Side-chain chemistry of an antibody Fv against a bacterial SnoaL-like domain-containing protein

This site on a bacterial SnoaL-like domain-containing protein posed a problem of mixed chemistry. Nonpolar side chains, charged groups and strand backbone lay close together, and a binder covering them had to compensate for the water it stripped from the polar atoms.

Target sequence: MSVETVAKRLVALCREGKYEEAQKELYSKDAESIEPDGLPPGALGNVKGLDAIFEKGKKFQESIEQVHGGEISDPIVAGNWFSCIMTLDVTMKQYGRVNMSEVCVYHVNKDGKIDKEQFFYDVG

Starting Fv: VH: QVQLQESGPGLVKPSQTLSLTCSFSGFSDWNAFTAIGWIRQPSGKGLEWLAHIGKDDVKEYNPSLKSRLTISKDTSKNQVSLKITSVTAADTAVYFCAHVNLIIRAIDYWGQGTLVTVSS VL: DIQMTQSTSSLSASVGDRVTITCRASQSINNYLNWYQQKPGKAVKLLIYYASFLQSGVPSRFSGSGSGTDYTLTISSLQQEDFATYFCQQGYDNPFTFGQGTKLEIK

Structure prediction before any mutation:
């Protein structure tokens, strides 16, 4: 699949709430997931491998009390990379209601699979 | 694929409690972004959202009906139930189970519906 | 509650026609506007979400547009299988509310 096709497919699945399905379809088994520096102790950090990415996603979802809405932008593609903006209006079990906004950046390897996801957002 | 199946009594007498059950399957996990709920449609009329329940038992009810509604889930059986107390003829409708996407705030999958008639 | 108004209750058109169905909210709903198709004997189907995004598996002849209080569903070239009742729904605030529906009939 081309990088453009991978990007559009990822965003479509995420808009439908199919995050695990997107990872199963589009990610390499050895994909990396990178968070910003400076996260507080106990926060979900960097992981490697698709199973570890599934577990990070599960733990994030367990930290949510209620989802109030959100948005995922159309992707922007450059070479073997693409990005989108994801926003989420949520009540977190430990932090109350927050509006999360992040830039999500993805690398597509020569086999047409995502092998890196990296998230950028303000850390306190 | 997501599948939703309603089960209900068909006929209920006025003043009784209407109980509905939705059995669901076909999504990988019940996640934080998903709720299951109920929508009804009286014959020849519009759709009315009733309630939904999320993974962590967060419940939302239509305020106009909240005093008569109870939504609950049994995760071991993949079921969501709705009770409506003190029914009248106005509660006669087709009742749909609904899969709700909490991010886009839409009903992305619907059951086929089950008719409930309130009649003496 | 946010009131959703579909001013046309019934619309007749021919196969191949371009059809537009309108929906108005009683207040701004920030594009939390969804479109559904209902046919007798079939499950209700989500067509368009967040005003303009096509649900997976929905034909590209369906499109949505609008903002604020005014939204439209367009079918660019009507097909035999498209005659149904169409509902809009707002997801901005609880309770979710629906328009009264527009029944599309083929001449």
């Amino acid at each position: 699949m081309s990088v453009e096709t991978v990007a559009k497919r990822l965003v479509a699945l995420c808009r439908e709430g199919k995050y695990e399905e997107a990872q199963k379809e589009l990610y390499s088994k050895d994909a990396e997931s990178i968070e910003p520096d400076g996260l507080p102790p106990g926060a979900l950090g960097n992981v490697k491998g698709l199973d570890a990415i599934f577990e990070k996603g599960k733990k994030f979802q367990e930290s949510i009390e209620q989802v109030h809405g959100g948005e995922i932008s159309d992707p922007i593609v450059a070479g073997n990379w693409f990005s989108c903006i994801m926003t989420l209006d949520v009540t977190m079990k430990q932090y109350g209601r927050v509006n999360m906004s992040e830039v999500c950046v993805y690398h597509v390897n020569k086999d047409g699979k995502i092998d890196k996801e990296q998230f950028f957002y303000d850390v306190g | 694929q997501v599948q939703l199946q309603e089960s209900g009594p068909g006929l209920v007498k006025p003043s009784q409690t209407l109980s509905l059950t939705c059995s669901f399957s076909g999504f990988s996990d019940w996640n934080a972004f998903t709720a299951i709920g109920w929508i009804r449609q009286p014959s020849g009329k519009g759709l009315e959202w009733l309630a939904h329940i999320g993974k962590d038992d967060v419940k939302e009810y239509n305020p106009s009906l909240k005093s008569r509604l109870t939504i609950s889930k049994d995760t071991s059986k993949n079921q969501v139930s709705l009770k409506i107390t003190s029914v009248t003829a106005a509660d006669t409708a087709v009742y749909f189970c609904a899969h709700v996407n909490l991010i886009i705030r839409a009903i992305d999958y619907w059951g086929q519906g089950t008719l409930v008639t309130v009649s003496s | 509650d946010i009131q959703m108004t579909q001013s046309t209750s019934s619309l007749s058109a021919s196969v191949g026609d371009r059809v537009t169905i309108t929906c108005r909210a009683s207040q701004s709903i920030n594009n939390y506007l969804n479109w559904y198709q209902q046919k007798p004997g079939k499950a209700v189907k989500l067509l368009i979400y967040y005003a303009s995004f096509l649900q997976s598996g929905v034909p590209s002849r369906f499109s949505g547009s609008g903002s604020g209080t005014d939204y439209t569903l367009t079918i660019s070239s009507l097909q035999q299988e498209d005659f149904a009742t169409y509902f809009c729904q707002q997801g901005y605030d609880n309770p979710f509310t629906f328009g009264q529906g527009t029944k599309l009939e083929i001449k």

All structures here were modeled, so every effect on binding is a prediction, not a measurement. H: and L: mark the binder's heavy and light chains, and unprefixed residues belong to the target. Numbering runs sequentially along each chain.

1. The H:A32Q variant was predicted to bind far less tightly than the starting Fv, the first incumbent. In CDR-H1, the alanine had rested against Q61 and I64 while its backbone hydrogen-bonded to Q61. The variant could not be placed reliably, so a mismatch between the long polar side chain and this partly nonpolar patch was only an inference.

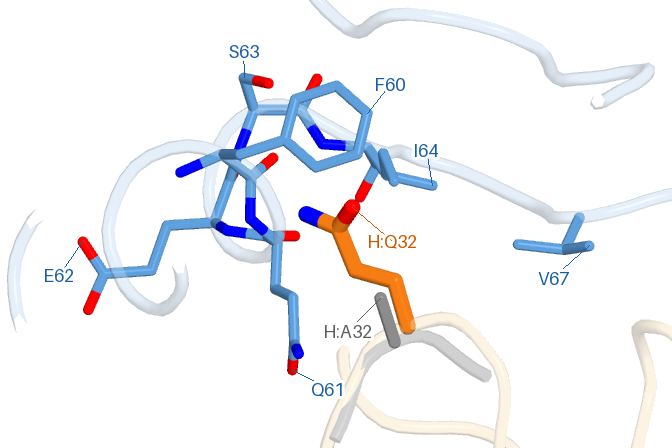
H:A32Q overlaid on the earlier design's pose near Q61, I64 and V67, with the old side chain gray, the new one orange and target residues blue. Only one of the repeated predictions is pictured each time, with dashes for its possible hydrogen bonds; the text counts only contacts that most of the models share.

2. The H:A32N variant probably bound much less strongly, according to the model. Asparagine hydrogen-bonded to the Q61 backbone and still touched I64, but neighboring H:F33 lost its own contact with I64. Both amides had now fared badly here, suggesting that burying a polar group cost more than a hydrogen bond repaid.

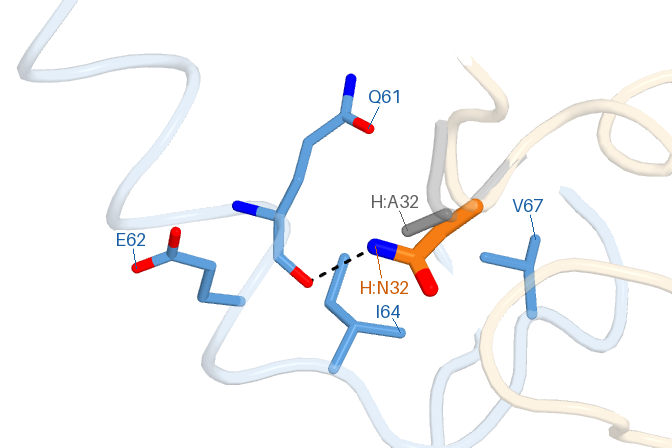
H:A32N beside target Q61, E62, I64 and V67.

3. Predicted binding under H:D56N was improved. This CDR-H2 residue exchanged a salt bridge with K93 for a hydrogen bond to the I64 backbone. Asparagine can donate a hydrogen bond where aspartate cannot, and removing a negative charge near E62 and E65 may also have helped. This design became the incumbent.

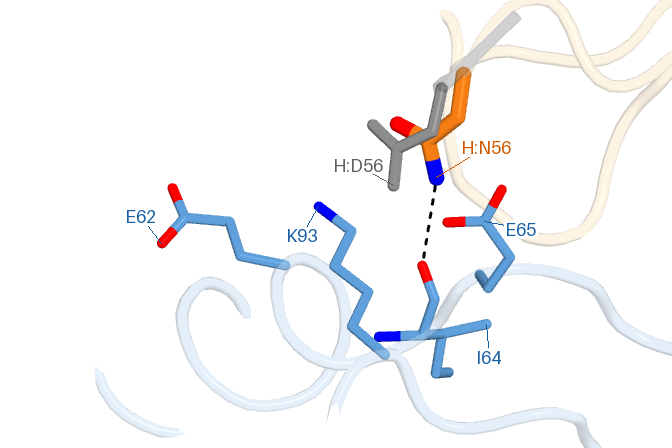
H:D56N with target E62, I64, E65 and K93.

4. It seemed from the model that L:Y32K, placed in the incumbent, favored binding. The CDR-L1 tyrosine had lain against G69 and hydrogen-bonded to the G70 backbone. Lysine instead formed a salt bridge with E71, while L:Y50 lost its hydrogen bond to that glutamate. The charge pair apparently outweighed these losses, and the change was carried forward with H:D56N.

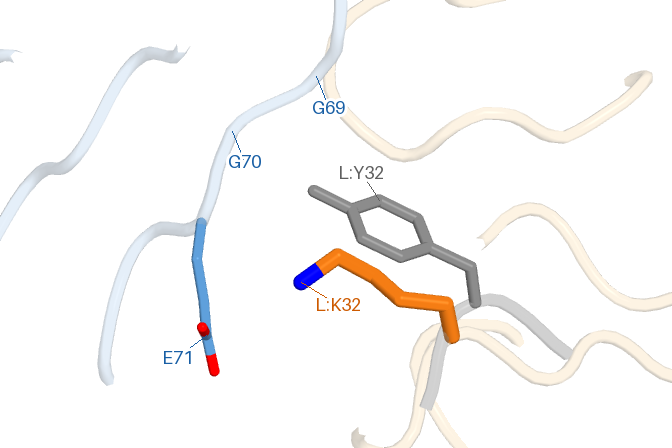
L:Y32K beside target G69, G70 and E71.

5. Computed affinity after H:L102N stood below the incumbent's. Both side chains touched V67 from CDR-H3, but an amide presumably made a poorer partner for valine than leucine's hydrocarbon did. Elsewhere, H:V58 gained contact with E65, and L:Y50 switched a hydrogen bond from the G70 backbone to E71. Leucine stayed.

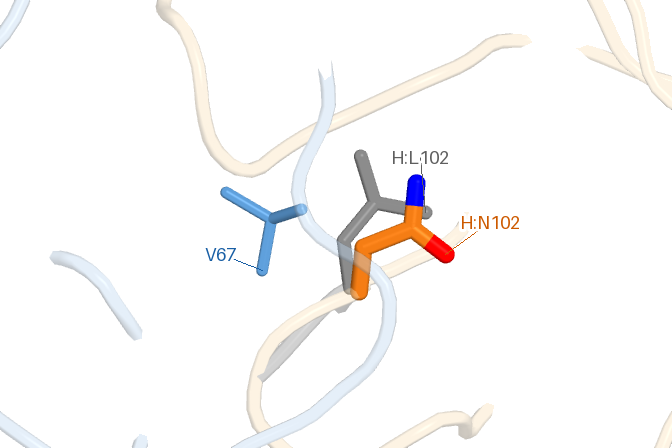
H:L102N next to target V67.

6. With the binder carrying L:S56W, its affinity was expected to fall. The CDR-L2 serine had hydrogen-bonded to E16, whereas tryptophan leaned against R9 and A12. The ring's new contacts may have been worth less than the polar one they replaced, and the change was dropped.

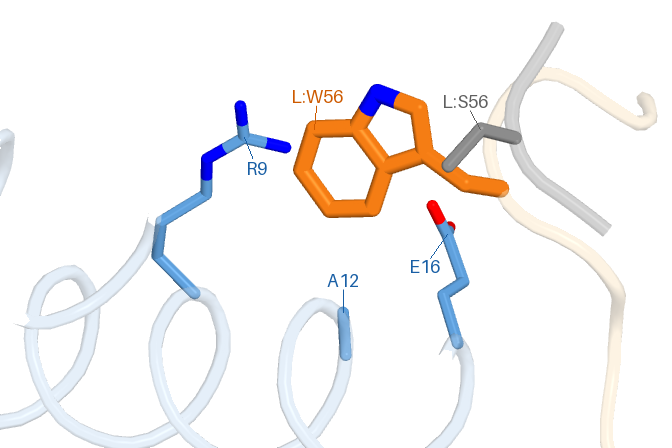
L:S56W with target R9, A12 and E16.

7. The H:R105G variant was modeled as binding less tightly than the incumbent. The CDR-H3 arginine had hydrogen-bonded to the H68 backbone and covered G69, while glycine made no lasting contact. H:F33 reached L88 and L:Y50 again traded G70 for E71, apparently without making up the difference. Glycine may also have loosened the loop, and arginine was retained.

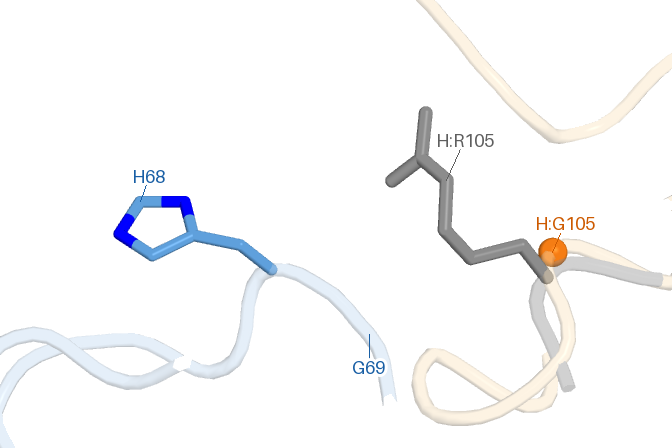
H:R105G beside target H68 and G69.

8. The H:I103E variant probably bound less strongly, going by the prediction. Isoleucine in CDR-H3 had nestled against Y19 and G70. Glutamate preserved the main-chain hydrogen bond with G70, hydrogen-bonded to Y19 and touched L88. H:N31, H:F33 and L:S56 gained contacts too, although H:F33 lost I64. The likely cost was desolvating a carboxylate in largely nonpolar surroundings, which extra contacts need not repay. The incumbent stood.

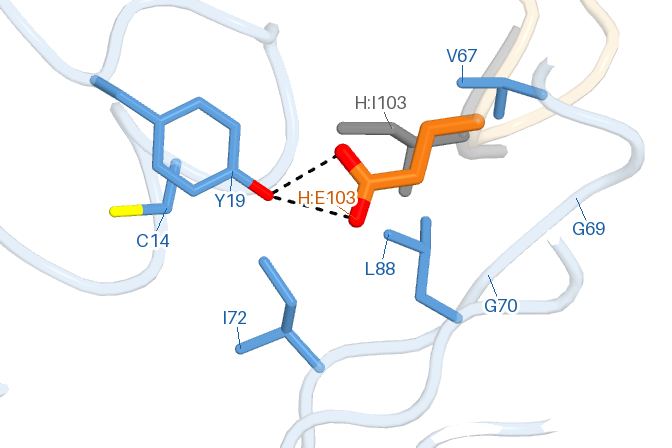
H:I103E among target Y19, V67, G70, I72 and L88.

9. Modeled binding under H:N31S + H:E60K was severely impaired. H:N31 in CDR-H1 had hydrogen-bonded to the G17 backbone, and H:E60 in CDR-H2 to Q66. No trustworthy pose emerged, and this design alone could not separate the shortened side chain from the charge reversal. Neither change was kept.

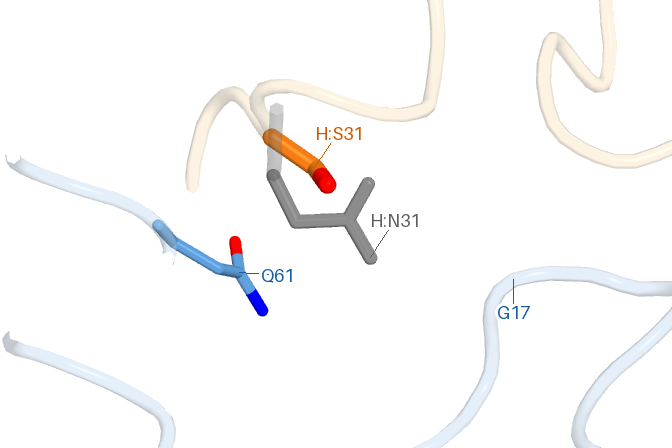
H:N31S overlaid on the earlier design's pose near target G17 and Q61.

10. In the incumbent, H:F33D + L:K32Y seemed highly unfavorable to predicted binding. The CDR-H1 phenylalanine had spanned G17, Y19, Q61, I64 and V67, and the lysine had paired with E71. The variant's placement was uncertain. Restoring tyrosine undid the gain of design 4, and replacing a well-surrounded ring with a charge plausibly added harm, though their shares were unresolved. Both were discarded.

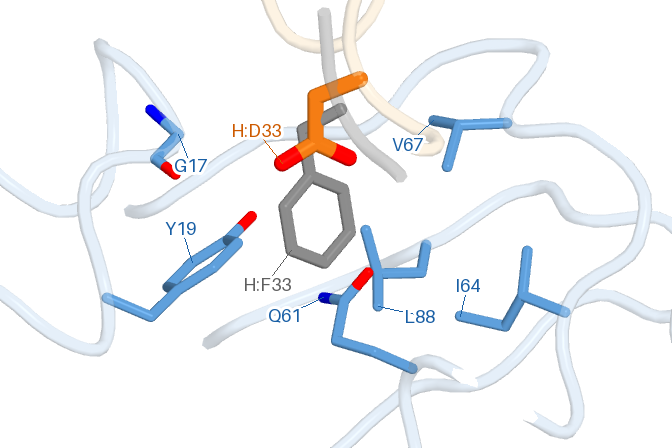
H:F33D with target G17, Y19, Q61, I64, V67 and L88.

11. Predicted affinity after H:N31S alone stood about level with that of the incumbent, which was retained. Serine gave up the G17 hydrogen bond and only grazed Q61, while L:Y50 shifted its bond from G70 to E71. The G17 bond thus looked dispensable, pointing to H:E60K, alone or in combination, as the trouble in design 9.

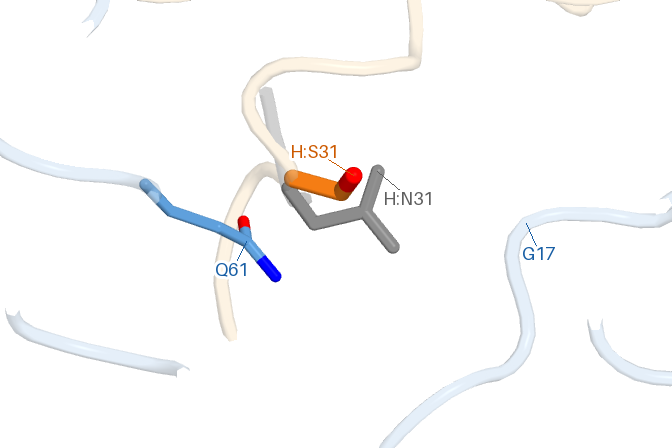
H:N31S beside target G17 and Q61.

12. Were the binder to carry H:V58L + L:Y49F, its affinity was predicted to fall. Leucine in CDR-H2 still met Q66, and the framework phenylalanine still lay against R15, just as their predecessors had. These contacts did not explain the loss, and the pair was set aside.

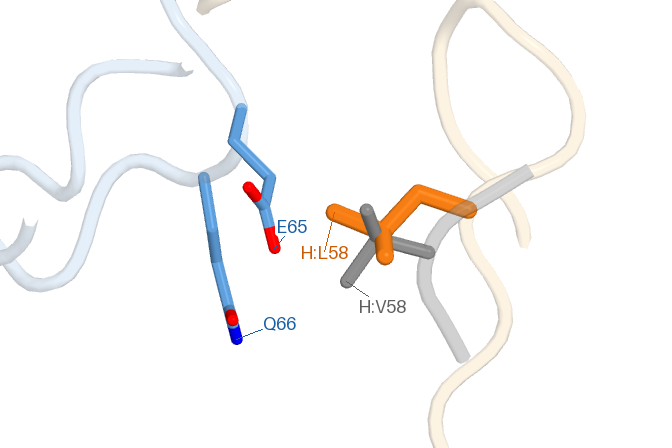
H:V58L next to target E65 and Q66.

13. The H:E60Y + H:R105T variant was computed to bind far less tightly than the incumbent. Tyrosine lost the Q66 hydrogen bond and found no stable partner. Threonine merely brushed H68 and G69, without arginine's bond to the backbone, and the Fv shifted on the target. Losing two polar anchors together may have unseated it. Neither change went forward.

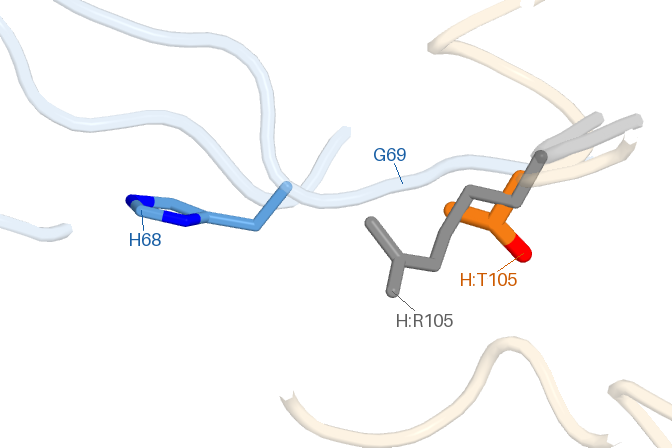
H:R105T near target H68 and G69.

14. The H:A32V + L:F53R variant probably bound more strongly, as modeled, and became the incumbent. Valine lacked alanine's backbone hydrogen bond to Q61 but touched V67 as well as Q61 and I64. In CDR-L2, arginine exchanged phenylalanine's contact with R15 for a salt bridge to D74. Meanwhile H:F33 lost I64, and L:S56 lost its bond to E16. Fuller nonpolar packing, the new charge pair or both could have supplied the gain.

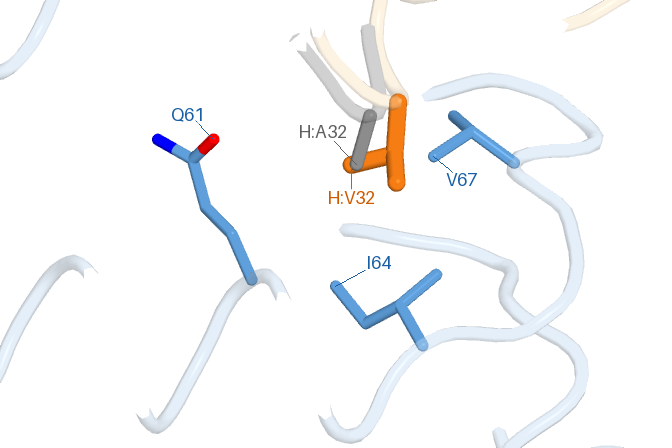
H:A32V with target Q61, I64 and V67.

The best design overall was design 14, carrying H:A32V + H:D56N + L:Y32K + L:F53R. Its interface was modeled with confidence, and its predicted binding was far better than the starting Fv's.

Final Fv: VH: QVQLQESGPGLVKPSQTLSLTCSFSGFSDWNVFTAIGWIRQPSGKGLEWLAHIGKNDVKEYNPSLKSRLTISKDTSKNQVSLKITSVTAADTAVYFCAHVNLIIRAIDYWGQGTLVTVSS VL: DIQMTQSTSSLSASVGDRVTITCRASQSINNKLNWYQQKPGKAVKLLIYYASRLQSGVPSRFSGSGSGTDYTLTISSLQQEDFATYFCQQGYDNPFTFGQGTKLEIK

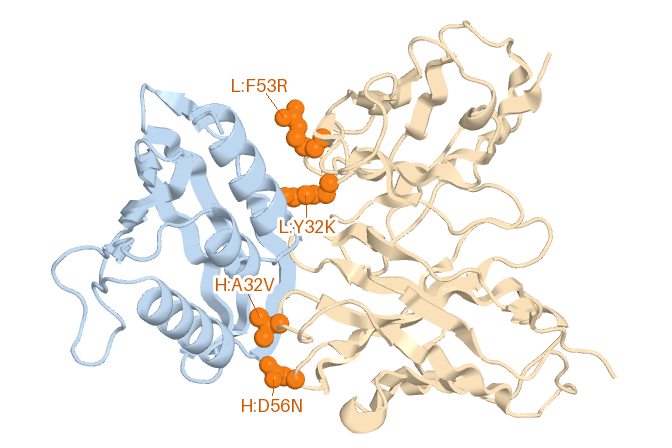
The whole final complex, with the target pale blue, the binder pale orange and side chains that differ from the start as orange spheres.

For this target, the predictions favored a nonpolar center over Y19, I64, V67 and L88. That meant a compact hydrophobic residue at H:32, aliphatic side chains at H:102 and H:103, and probably the ring of H:F33. Around it they favored hydrogen bonds to the target backbone from neutral H:N56 and long H:R105, with H:E60 likely worth keeping opposite Q66. On the light chain they favored lysine at L:32 facing E71 and serine over tryptophan at L:56. Arginine at L:53 facing D74 fitted the same preference for charge pairing, though it was only tested alongside H:A32V. H:31 accepted either asparagine or serine.

The models disfavored amides or charges in the nonpolar center, even when these added hydrogen bonds, along with shortening H:R105 and, by inference, reversing the charge at H:60.